The target was the acyl carrier protein of Orientia.

Target sequence: MDKNKKTDELPHTLSHAHDSCSSNKNNTTTLEKKEGSCNSDPDSELKSEIQNEIIDIIADIAKIKDKSIISSDTALSSLGLDSLDQTEMILAIEDKFRHSIPDEVASKLTTIRDIVEYILPYKKALTK

Starting minibinder sequence: SNMMRGRTYKMIRAIGQAIIDIGEPTPETIDISNSLSDVRTRYLNTDDEDEIRRLLAEAYVLFMRLKPVVAEVRAAAQ

The predicted pose of the binder on its target:
């Protein structure tokens, strides 16, 4: 049944966008405030999107009000997450990205970047 | 799916480990531990996805009850 969505007028196609979405181009422009972010990494935007989603999850669990203190280099151990919080974080990430994280992988994720790099290939597979 | 079973397992384990890490029994942690034992027993004896989903929900309630206890213990240790 996966093929049904392809006949959903999905070539793709511009006609859905003309209903309302095309007049509503703010989905990405807000993220474009970083024009100085010229980089050679083709996954840069996707990594940034994943990172922001993870930061939102962590801030909610850890009760952090100022998300700007969390960056890709931030060690998870520095965020005040106890063992319950860490498990809650892993489960929320699995739910958000619809991907199970084995325990042995979870134990190796020490920074936000580690999580982003782990999720990235699965997110890329979905976008292609 | 196996994803629901894996999530339930992770939650049961986390609650159990957190109770161990707290160390000192209190009426609240004892009650949580007893409820967890029931959840774990049912988890080990079922392959029904609907039951596993119910067990995940029950475990989540225990998880949420335990969170403030862990936070209080951490604050007292500082």

All structures and binding effects described here are computed predictions that await experimental testing.

## Mutant 1: R7→M

Binder R7, in helix 1, lay against target L91, hydrogen-bonded to its backbone and formed a salt bridge with target E94. Methionine was predicted to boost binding, and this mutant became the parent, the design on which further edits were made. M7 kept only the packing on L91, suggesting that a flexible nonpolar chain suited this leucine well enough to outweigh the lost polar contacts.

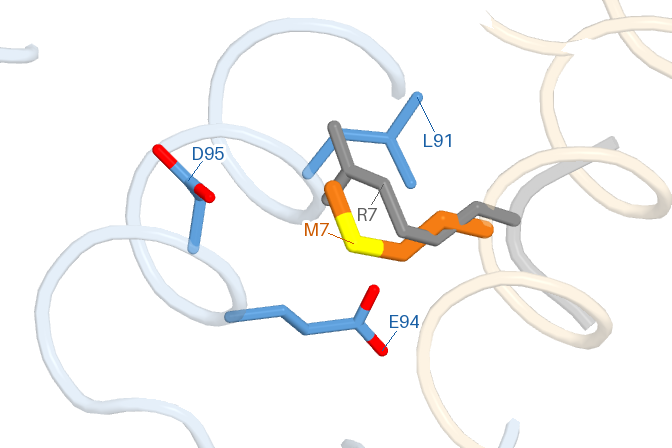
R7→M beside target L91, E94 and D95, with the old side chain gray, the new one orange and target residues blue. Dashes in these pictures mark polar contacts in a single prediction; the description keeps to bonds found in a majority of the models.

## Mutant 2: F63→L

In binder helix 3, F63 rested on target L84, T87 and E88. The calculation favored leucine, and the edit was carried forward. L63 still met L84 and E88 but no longer T87, so the smaller hydrophobic side chain may have fitted more comfortably against the target helix.

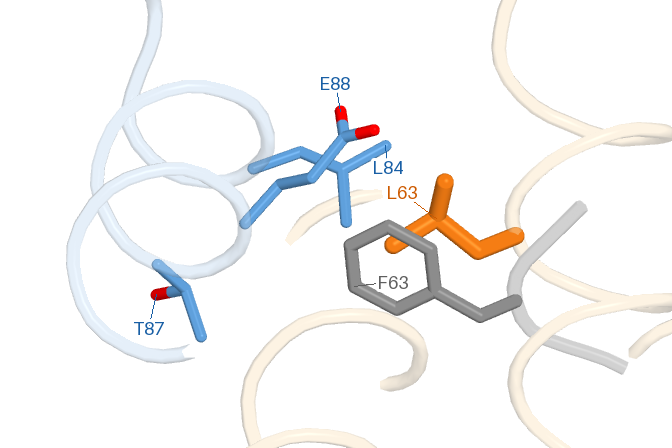
F63→L with target L84, T87 and E88.

## Mutant 3: Y60→D

Y60, in binder helix 3, only grazed target E88. With aspartate, predicted binding was greatly reduced. D60 had no lasting target contact, and binder R74 lost a hydrogen bond to the backbone of target G80. An added negative charge probably suited this acidic surface poorly.

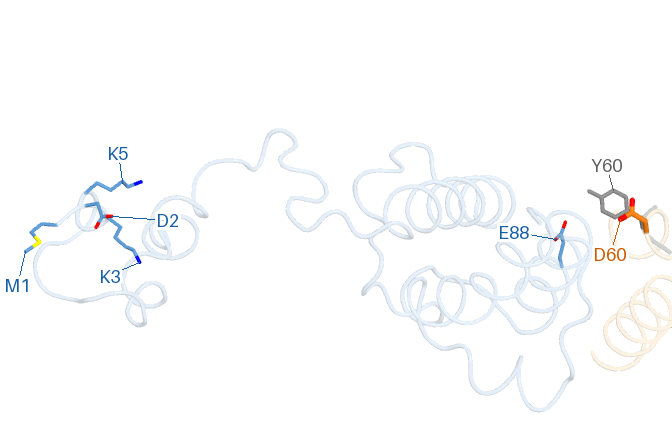
Y60→D with target E88 and N-terminal residues including K3 and K5.

## Mutant 4: L66→K

Binder L66, also in helix 3, packed against target L84. Lysine was computed to be highly unfavorable. The binder could no longer be placed reliably, perhaps because a charged group had entered a hydrophobic contact.

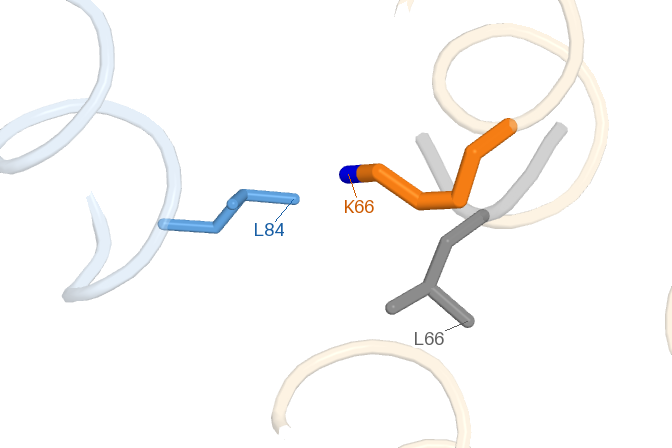
L66→K next to target L84.

## Mutant 5: K67→M

In the parent, binder K67 formed a salt bridge with target E88. The modelled interaction got much weaker with methionine. M67 found no steady partner, and the binder adopted a different pose. Methionine has a similar reach but no charge, which suggests that the ion pair helped position helix 3.

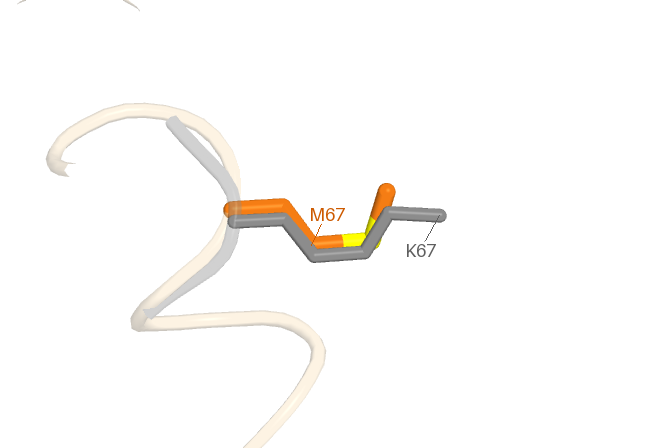
K67→M, with the old binder superimposed on the new pose and no target residue near enough to draw.

## Mutant 6: Y60→N

Asparagine replaced binder Y60, which lightly brushed target E88. The calculation strongly disfavored the edit. The pose shifted, N60 lay against target L10, and binder R74 lost its hydrogen bond to target G80. Since asparagine is neutral, repulsion alone could not explain both Y60 mutants; losing the aromatic ring probably mattered too.

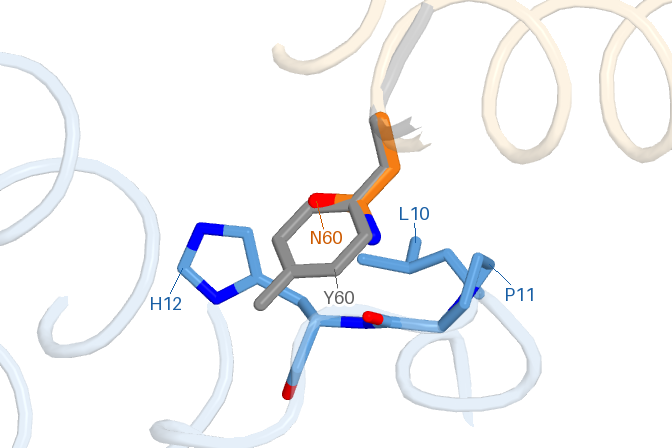
Y60→N near target L10, P11 and H12, with the old binder overlaid on the new pose.

## Mutant 7: K10→M

From helix 1, binder K10 packed against target L91, paired with target E94 and hydrogen-bonded to the backbone of target I101. Methionine was predicted to diminish binding sharply, and no dependable pose emerged. It can mimic lysine's hydrocarbon stem but lacks the terminal amine, so the polar contacts were the likely missing ingredient.

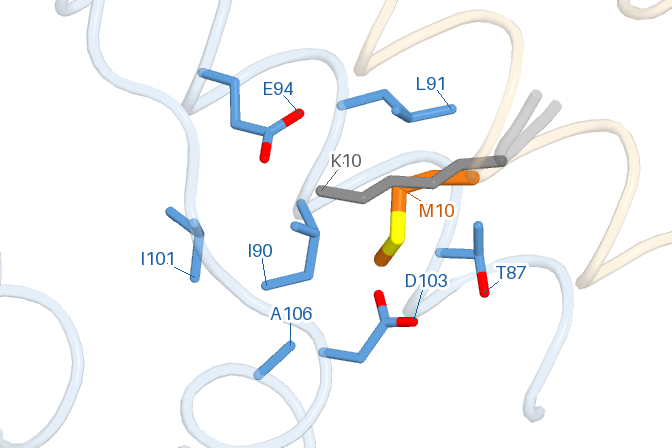
K10→M among target residues including L91, E94 and I101.

## Mutant 8: M7→V/K10→L

Binder M7 and K10 both touched target L91, with K10 also engaging target E94 and I101. The pair of edits was computed to be very unfavorable, and the binding mode became uncertain. Removing the lysine amine again could have been enough, so valine's own effect remained unknown.

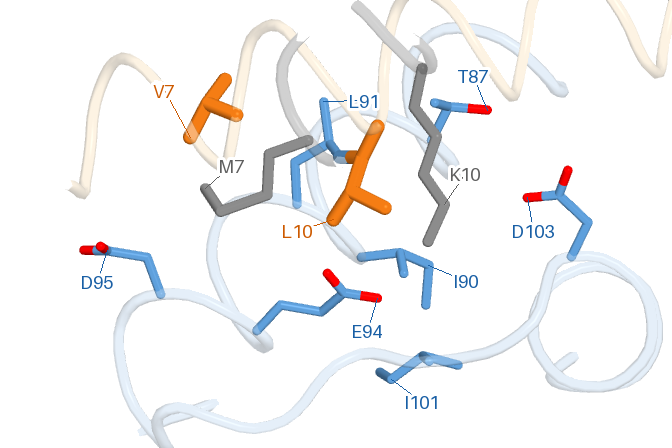
M7→V/K10→L with target residues including L91, E94 and I101.

## Mutant 9: L66→F

Phenylalanine took the place of binder L66, which sat against target L84. Predicted binding was reduced. F66 still met L84, while binder R74 lost its hydrogen bond to target G80. The rigid ring may have fitted less well, though the contacts offered no clear explanation.

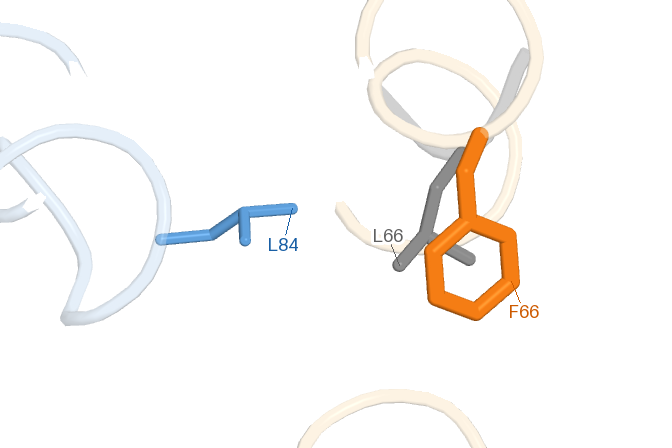
L66→F beside target L84.

## Mutant 10: A14→N/Q17→Y

In binder helix 1, A14 touched target T87, whereas Q17 had no regular partner. Predicted binding was essentially unchanged, and the parent was kept. N14 packed against T87 and added a hydrogen bond to it, while Y17 stayed unengaged. As the pose shifted, binder K67 gained contact with target L84 and binder R74 lost its bond to target G80. Gains and losses may have cancelled.

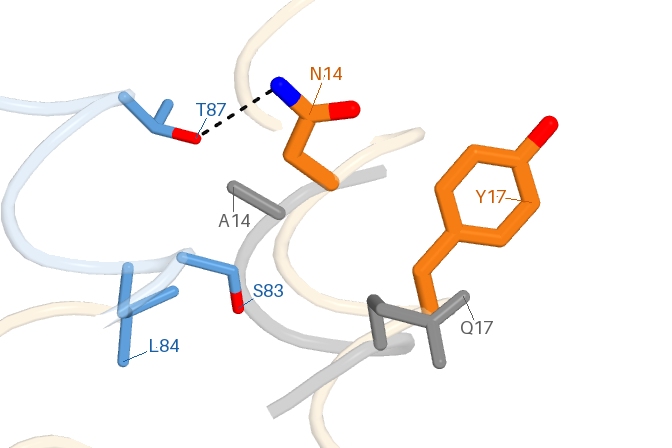
A14→N/Q17→Y with target S83, L84 and T87.

## Mutant 11: M3→N/R13→N

Along helix 1, binder M3 leaned on target loop residue R98, and binder R13 formed a salt bridge with target D103. The modelled interaction became far weaker. N3 only skimmed target R98, H99 and S100, N13 had no stable partner, and binder R74 lost its bond to target G80. Asparagine was probably too short for either role, but the cost could not be divided between the edits.

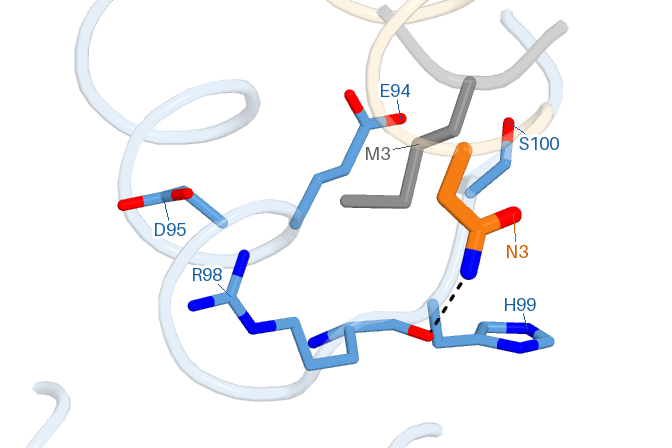
M3→N near target residues including R98, H99 and S100.

## Mutant 12: M11→L/L66→W

Binder M11, in helix 1, contacted target L91, and binder L66 contacted target L84. Together the edits were computed to be favorable, making this the new parent. L11 and W66 kept those same partners, perhaps with a snugger hydrophobic fit, although neither edit was tested alone. Binder R74 lost its bond to target G80 here too, so that loss was a doubtful explanation for earlier setbacks.

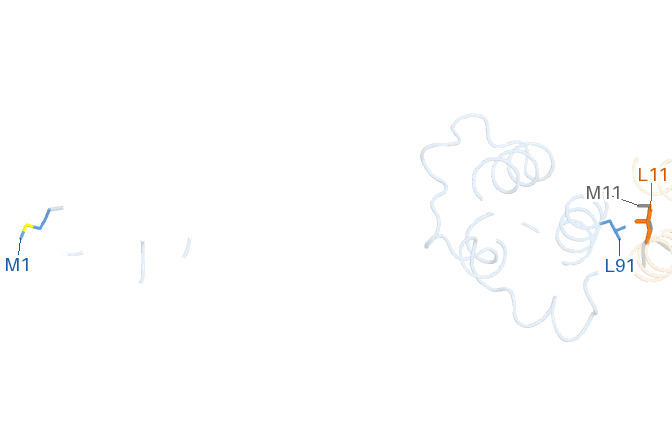
M11→L with target M1 and L91.

## Mutant 13: Y60→D/K67→I

In the new parent, binder Y60 grazed target L91, and binder K67 still paired with target E88. These edits were predicted to diminish binding greatly, leaving no trustworthy pose. Adding an acid while removing a base probably worked against the acidic target, consistent with the single edits at both positions.

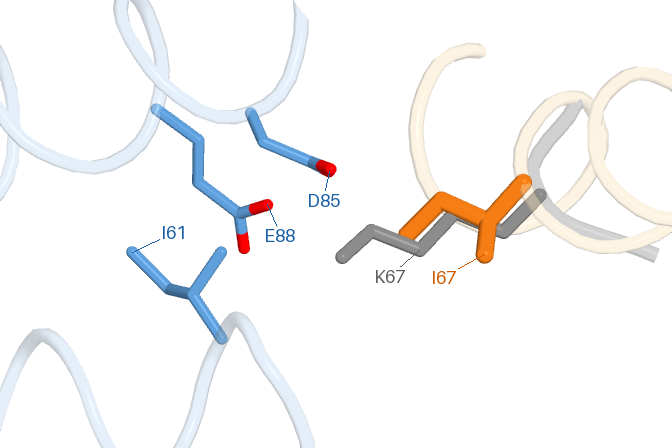
K67→I near target I61, D85 and E88, with the mutant overlaid on the earlier design's pose.

## Mutant 14: Y60→R

Binder Y60, in marginal contact with target L91, became arginine. The calculation disfavored this edit. R60 formed no persistent target contact, so even a complementary charge did not replace tyrosine. The ring may have supported the binder's own helices, something the interface contacts could not establish.

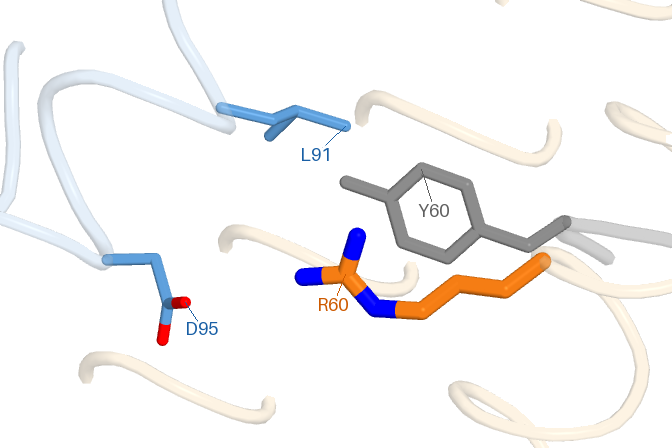
Y60→R with target L91 and D95.

## Mutant 15: M7→F

Binder M7 lay against target L91. With phenylalanine, the modelled interaction got much weaker, and the binder had no well-defined placement. Hydrophobicity alone was apparently insufficient: a bulky ring may not have fitted where methionine could bend.

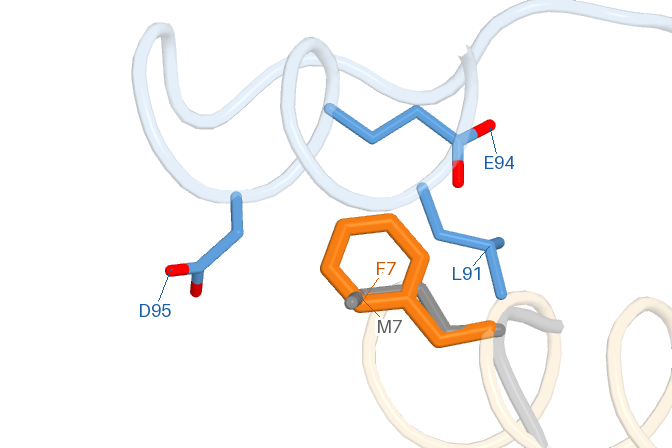
M7→F near target L91, E94 and D95, with the mutant superimposed on the earlier design's pose.

## Mutant 16: I15→R/Y60→I

Binder I15, in helix 1, just reached target L84, and binder Y60 just reached target L91. Predicted binding was severely reduced, and no reliable pose was found. A charge near hydrophobic L84, loss of the tyrosine, or both could have been responsible.

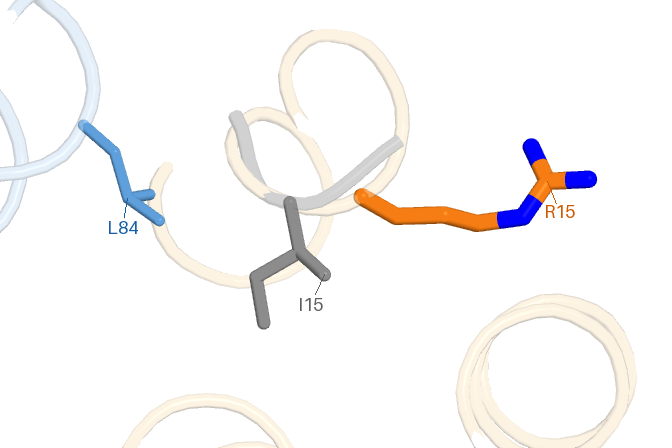
I15→R beside target L84, with the mutant placed on the earlier design's pose.

## The resulting design

Mutant 12 ranked best overall. It carried R7→M/M11→L/F63→L/L66→W, and its predicted binding was greatly improved over the start, with a confidently modelled interface.

Final sequence: SNMMRGMTYKLIRAIGQAIIDIGEPTPETIDISNSLSDVRTRYLNTDDEDEIRRLLAEAYVLLMRWKPVVAEVRAAAQ

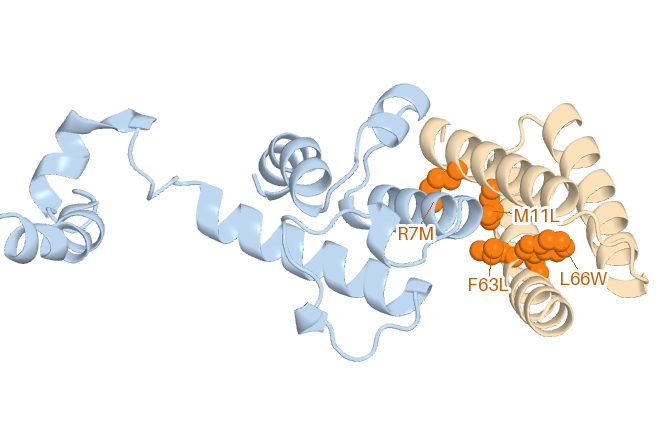
The whole final complex, with the target pale blue, the binder pale orange and side chains that differ from the start as orange spheres.

The predictions favored a hydrophobic center covering two target leucines: binder M7 and L11 against L91, and binder L63 and W66 against L84. Shape mattered as well. Methionine outranked arginine and phenylalanine at position 7, leucine outranked phenylalanine at 63 and 66, and W66 was tested only alongside L11. Binder A14 on target T87 and binder M3 on target R98 and H99 completed the packing.

Around that center, the favored design paired long, positively charged side chains with target acids: binder K10 with E94, R13 with D103, K67 with E88 and R74 with D82. Single edits supported the two lysines most directly. The predictions also favored keeping binder Y60 despite its sparse contact, and avoiding uncharged replacements at 10 or 67, lysine at 66, and the joint shortening of M3 and R13.